The site on the ribosomal subunit interface protein from Candidatus Magasanikbacteria posed a problem of mixed chemistry. Its largely helical surface interspersed tyrosine rings and aliphatic groups with polar and charged side chains, so a binder had to cover nonpolar patches while leaving the polar groups with partners or access to water.

Target sequence: MTINIQCSNIESSGALKQYTETKLLTLTKFFDNIQKIDADIGVRDHHHNKGKKYYAEVNVYIPGKIVRVAKDTEDLYKAIDKVKDHLKVELQKIKEKMRRQDRRTIRDQKVYKPEVE

Starting design, a 66-residue minibinder: QDEDDFDEEDIEYAEALLDYYEGQADALDQQLAQNEREAEHDSGEAEEFFRKIRSALRYLKRKRSQ

The predicted pose of the binder on its target:
Amino acid sequence: MTINIQCSNIESSGALKQYTETKLLTLTKFFDNIQKIDADIGVRDHHHNKGKKYYAEVNVYIPGKIVRVAKDTEDLYKAIDKVKDHLKVELQKIKEKMRRQDRRTIRDQKVYKPEVE
Amino acid sequence: QDEDDFDEEDIEYAEALLDYYEGQADALDQQLAQNEREAEHDSGEAEEFFRKIRSALRYLKRKRSQ
């Protein structure tokens, strides 16, 4: 699995990138088969509210679907936290749906019993 | 035991990083230490985040060597 982090209109730092990486890596605890995570974090133009408006936009690539979440805050680190928490909820919903469709998810293996007990 | 505070969430972060970096705990700690120092100038909240993860990583390293 690969995590790609792009910074827009902000200075890129190792700390910022690792904070983002670390928060998003925990998503693998809630969902198997994450293929790739693309994150775009930064500052929107000054047309928004008083003061700066930070954003985090994340795409999580899973088999057959891309889960996209975007959040805006006054603090970039808080935007990242909010995106991670929302992605956790969305991935958990998808996981529950896949459990109900377990037979369909592995339908080509229908005539084949699970090898692992 | 370590004197630093960390909780289950910090353990989850440390475990996720260890998995991603294929168990390279010493290299990971060096990277976290650098980022902890860098975060001091950017966000005290982020600095604390890295510090707590380093504490959790030391715990996991000791647990692994036992």

The binder's first helix lay along the target from Glu21 to Lys29, its second met Ala15, Gln18 and Tyr77, and its third covered the surface around Tyr19. All structures and outcomes were computed by a predictive model rather than measured, and real binding may differ.

## Mutant 1

The Glu15Lys + Phe49Met variant's predicted affinity for the target fell sharply, and no reliable complex was modelled. Binder Glu15 had formed a salt bridge with target Lys29, while binder Phe49 had rested against target Tyr19, Thr22 and Lys23. Charge repulsion, loss of the ring or both may have been responsible.

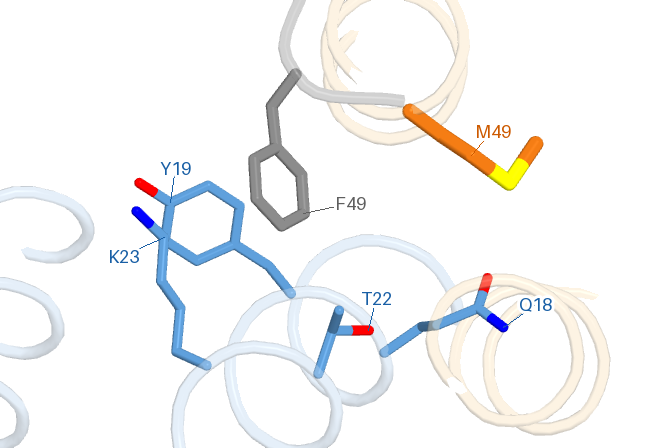
Phe49Met is overlaid on the earlier pose, with the old side chain gray, the new one orange and target Gln18, Tyr19, Thr22 and Lys23 blue. These views use one predicted model apiece and draw its polar contacts as dashes; the description keeps to bonds found in a majority of the models.

## Mutant 2

Asp42Glu + Glu45Arg, compared with the starting design, was predicted to reduce affinity greatly. Binder Asp42 had hydrogen-bonded to target Tyr77, whereas binder Glu45 had no consistent partner. The mutant could not be placed with confidence, leaving the cause unresolved.

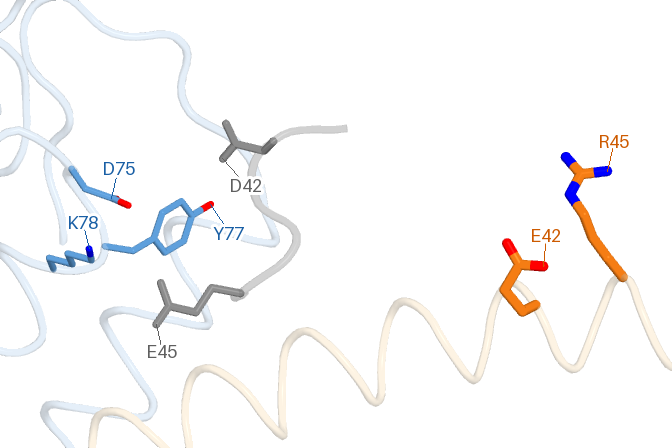
Asp42Glu + Glu45Arg is overlaid on the earlier pose beside target Asp75, Tyr77 and Lys78.

## Mutant 3

On this prediction, Gln31Glu + Glu38Asp would make binding weaker. Binder Glu31 kept a hydrogen bond to target Gln18 but lost the packing. Binder Asp38, perhaps too short, lost the hydrogen bond to the backbone of target Ala15. Binder Tyr21 and Leu32 also lost contacts.

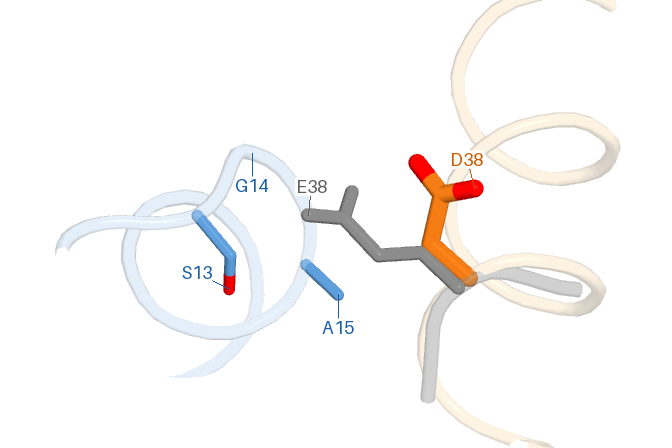
Glu38Asp is shown with target Ser13, Gly14 and Ala15.

## Mutant 4

Ser43Thr + Phe50Ala yielded a binder expected to grip far less firmly than the starting design, with no dependable binding mode. Binder Ser43, in a loop, had touched target Tyr77, and binder Phe50 had covered target Ala15, Gln18 and Tyr19. Removing that ring plausibly left a cavity, although neither edit was tested alone.

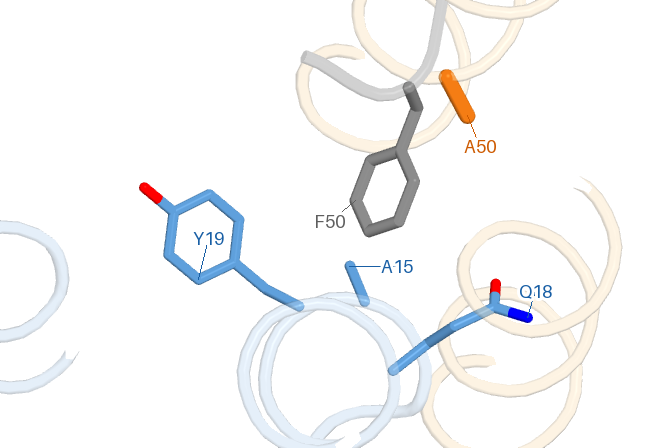
Phe50Ala is overlaid on the earlier pose beside target Ala15, Gln18 and Tyr19.

## Mutant 5

The Asn35Ser + Ala46Trp variant's computed affinity decreased steeply, and its placement was uncertain. Binder Asn35 had hydrogen-bonded to target Gln18 and the Ala15 backbone. Binder Ala46 had fitted against target Tyr19 and Tyr77, where tryptophan may have been too bulky.

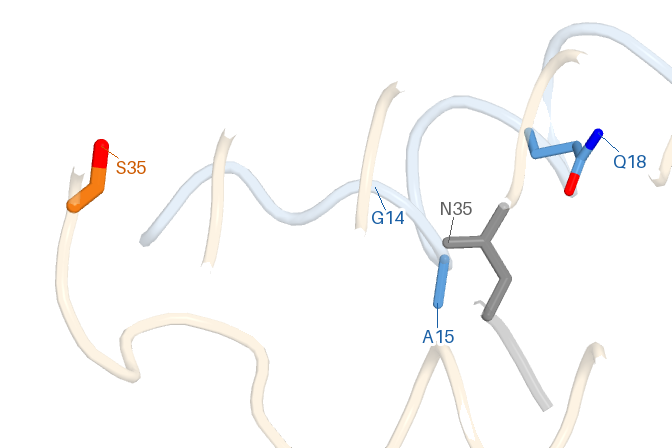
Asn35Ser is overlaid on the earlier pose beside target Gly14, Ala15 and Gln18.

## Mutant 6

Gln31Thr + Phe49Tyr was predicted to reduce affinity far below that of the starting design, and no credible complex emerged. Threonine shortened a binder side chain that had reached target Gln18. Tyrosine added a hydroxyl to the ring against target Tyr19, Thr22 and Lys23, where burying a polar group may have been costly.

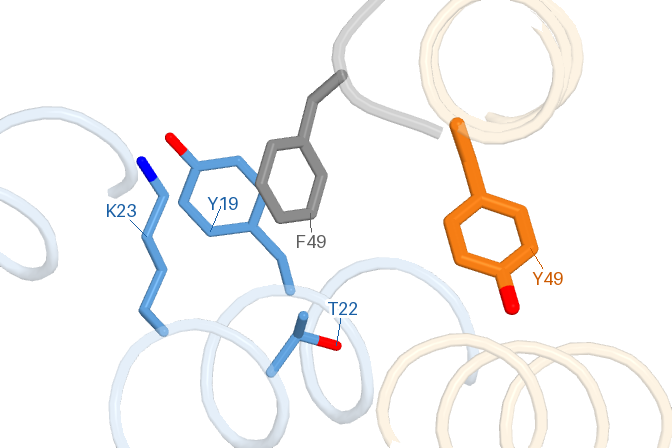
Phe49Tyr is overlaid on the earlier pose beside target Tyr19, Thr22 and Lys23.

## Mutant 7

As modelled, Glu12Asp + Leu32Ala would make binding much weaker. Binder Glu12 had only grazed target Lys29, and binder Leu32 had leaned on target Gln18. The mutant's position was uncertain, and these modest contacts did not explain so large a loss.

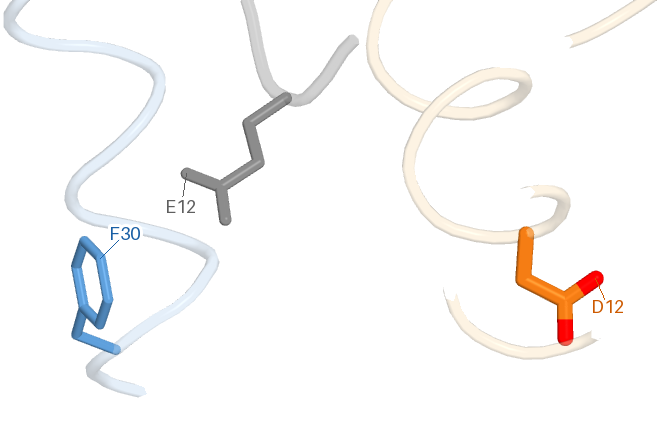
Glu12Asp is overlaid on the earlier pose near target Phe30.

## Mutant 8

Gln31Ile + Glu45Arg yielded a binder predicted to grip more firmly than the starting design. Arg45, on the binder's third helix, lay against target Tyr77 and formed a salt bridge with target Asp81, while binder Tyr13 gained a hydrogen bond to target Lys84. These gains apparently outweighed looser contact with target Gln18, which lost hydrogen bonds from binder positions 31 and 35. Both edits were carried forward.

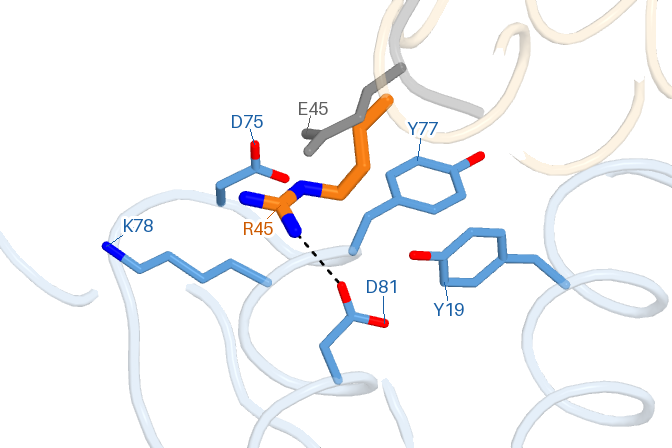
Glu45Arg is shown with target Tyr19, Asp75, Tyr77, Lys78 and Asp81.

## Mutant 9

The Tyr21Arg + Leu32Phe variant's predicted affinity decreased relative to the best design so far. Binder Arg21 replaced a hydrogen bond to target Glu21 with a salt bridge, and binder Phe32 made fuller contact with target Gln18. These seemingly favorable changes did not account for the decline.

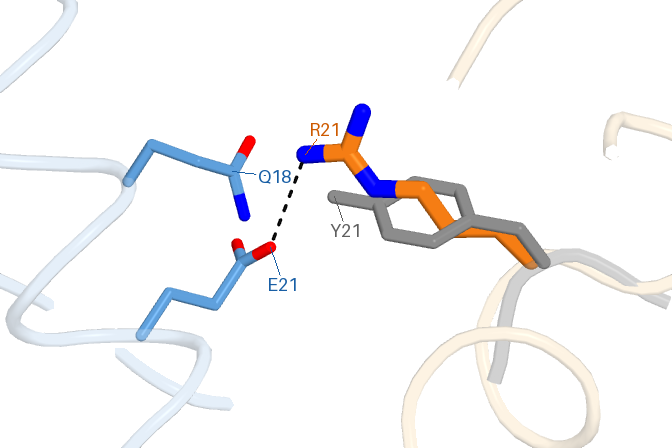
Tyr21Arg is shown with target Gln18 and Glu21.

## Mutant 10

Leu17Ala + Asn35Ser, compared with the best design so far, was predicted to enhance affinity. Binder Ala17 gave up leucine's contact with target Thr22 and only brushed target Leu25, while binder Ser35 stayed against target Ala15 and Gln18. Binder Tyr20 gained packing with target Ile3, as did binder Ile31 with target Gln18, suggesting that smaller side chains let the helices settle closer. Both edits were kept.

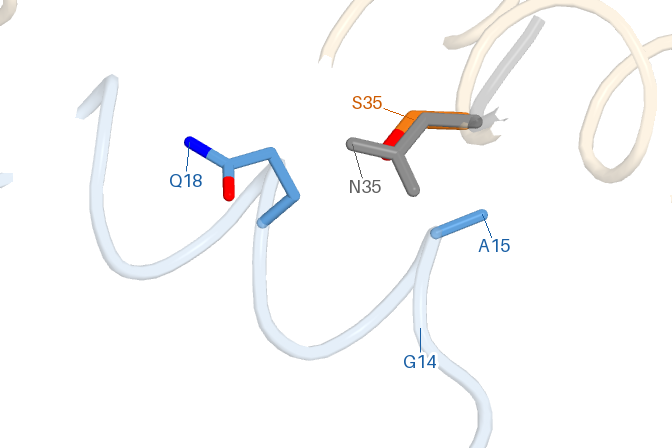
Asn35Ser is shown with target Gly14, Ala15 and Gln18.

## Mutant 11

On this prediction, Ala39Gly + Phe50Ser would weaken binding. Binder position 39 still skimmed target Ala15, but Ser50 kept none of the ring's contacts with target Ala15, Gln18 and Tyr19. Binder Tyr21, Ser43 and Ala46 also lost packing, which a new salt bridge from binder Arg45 to target Asp75 apparently failed to offset.

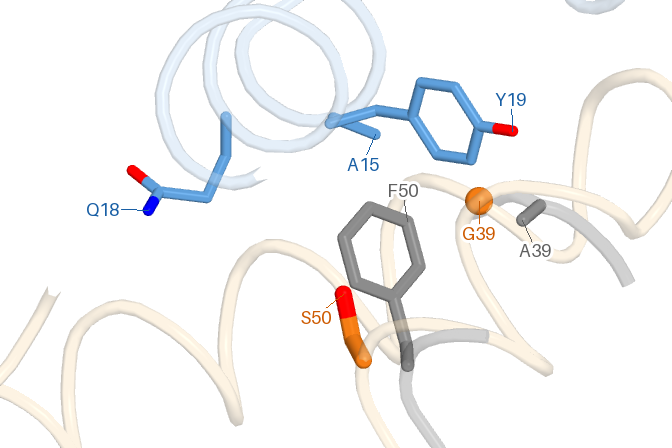
Ala39Gly + Phe50Ser is shown with target Ala15, Gln18 and Tyr19.

## Mutant 12

Ala39Gly + Phe50Tyr yielded a binder expected to grip far less firmly than the best design so far. Binder Tyr50 remained against target Gln18 and Tyr19 and hydrogen-bonded to the target backbone at Ala15 and Tyr19. Because the previous mutant shared Gly39, the larger loss pointed to tyrosine, whose hydroxyl may have been costly to accommodate despite those bonds.

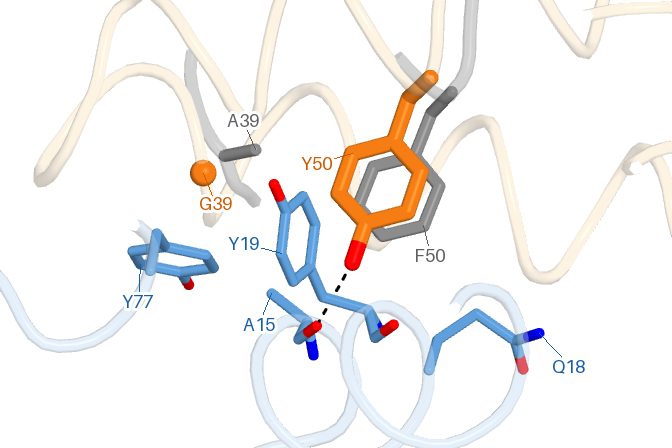
Ala39Gly + Phe50Tyr is shown with target Ala15, Gln18, Tyr19 and Tyr77.

## Mutant 13

The Asp42Glu + Phe50Ala variant's modelled affinity dropped sharply, with no well-defined complex. The edits lengthened the binder's acid beside target Tyr77 and removed its ring from target Ala15, Gln18 and Tyr19. Each had appeared in an earlier unfavorable pair, so either could have contributed.

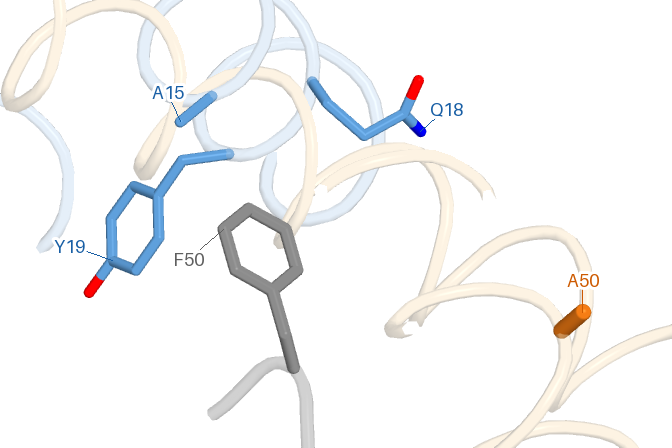
Phe50Ala is overlaid on the earlier pose beside target Ala15, Gln18 and Tyr19.

## Mutant 14

Ala17Val + Ala46Tyr, compared with the best design so far, was predicted to reduce affinity. Binder Val17 pressed against target Leu25, and binder Tyr46 still met target Tyr19 and Tyr77. However, binder Glu9 and Tyr13 lost their polar links to target Lys84, suggesting that the added bulk displaced the first helix.

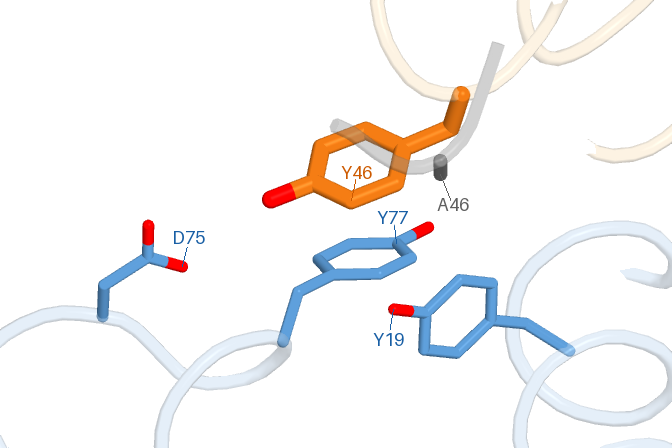
Ala46Tyr is shown with target Tyr19, Asp75 and Tyr77.

## Mutant 15

As computed, Tyr13His + Leu32Gln would make binding much weaker. Binder His13 still touched target Thr22 and Thr26 but lost the packing with Lys23 and the hydrogen bond to Lys84, probably through its shorter reach. The polar binder Gln32 did not retain leucine's contact with target Gln18.

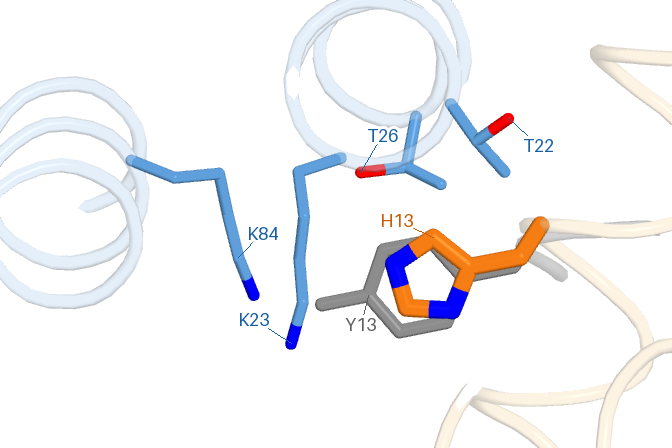
Tyr13His is shown with target Thr22, Lys23, Thr26 and Lys84.

## Mutant 16

Ala39Gln + Phe49Arg yielded a binder predicted to hold the target far less firmly, in no clear orientation. Binder Ala39 had lightly touched target Ala15, where glutamine might have been crowded. Binder Arg49 replaced a nonpolar ring with a positive charge, probably a poor match for neighboring target Lys23.

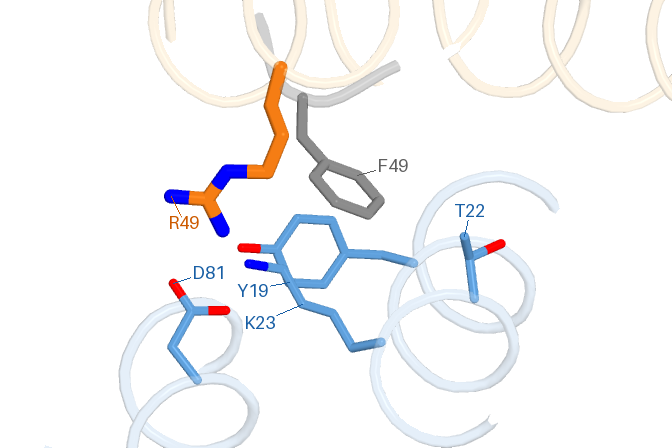
Phe49Arg is overlaid on the earlier pose beside target Tyr19, Thr22, Lys23 and Asp81.

## Mutant 17

The Ala17Gln + Phe49Lys variant's expected affinity decreased greatly, again without a trustworthy complex. Binder Gln17 added polar bulk near target Leu25. As in every mutant that altered binder Phe49, disturbed packing against target Tyr19, Thr22 and Lys23 was a plausible cause.

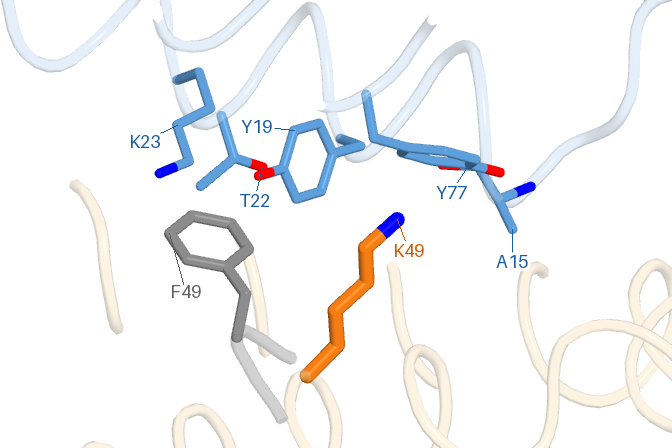
Phe49Lys is overlaid on the earlier pose beside target Ala15, Tyr19, Thr22, Lys23 and Tyr77.

## Mutant 18

Ser35Ala + Asp42Leu, compared with the best design so far, was predicted to roughly preserve affinity. Binder Ala35 stayed against target Gln18 but left Ala15. Binder Leu42 lost the hydrogen bond to target Tyr77 and only grazed target Ser13, Ala15 and Tyr77. That bond therefore appeared dispensable in this pairing, but the edits were not kept.

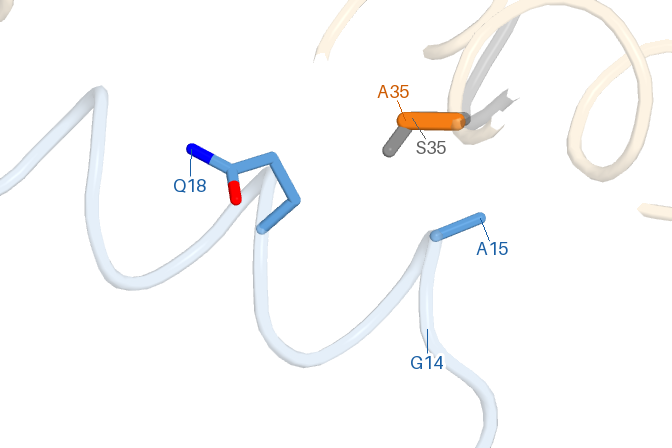
Ser35Ala is shown with target Gly14, Ala15 and Gln18.

## The final design and the target's preferences

The best design overall was mutant 10, which carried Leu17Ala + Gln31Ile + Asn35Ser + Glu45Arg. It was predicted to bind far more strongly than the starting design, through a confidently modelled interface.

Final sequence: QDEDDFDEEDIEYAEAALDYYEGQADALDQILAQSEREAEHDSGRAEEFFRKIRSALRYLKRKRSQ

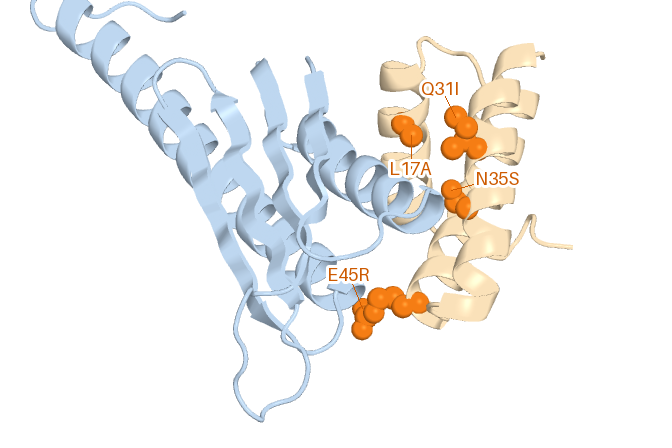
The final complex is shown with the target pale blue, the binder pale orange and the side chains that differ from the start as orange spheres.

Because edits came in pairs, preferences at single positions remained inferences. The predictions favored a nonpolar center of binder Phe49, Phe50 and a small Ala46 around target Tyr19. Beside it, they favored binder Tyr13 reaching across target Thr22, Lys23 and Thr26 to Lys84, aliphatic binder Ile31 and Leu32 against target Gln18, and small residues at binder positions 17 and 35. Binder Tyr20, never edited, and Tyr21 covered the area around target Glu21.

At the rim, the favored design paired binder Arg45 with target Asp81, binder Glu15 with target Lys29 and binder Glu9 with target Lys84, while binder Glu38 was long enough to reach the target backbone at Gly14 and Ala15. The predictions argued against bulk at binder position 46, a positive charge facing target Lys29 and, most consistently, replacing either central phenylalanine, even with tyrosine.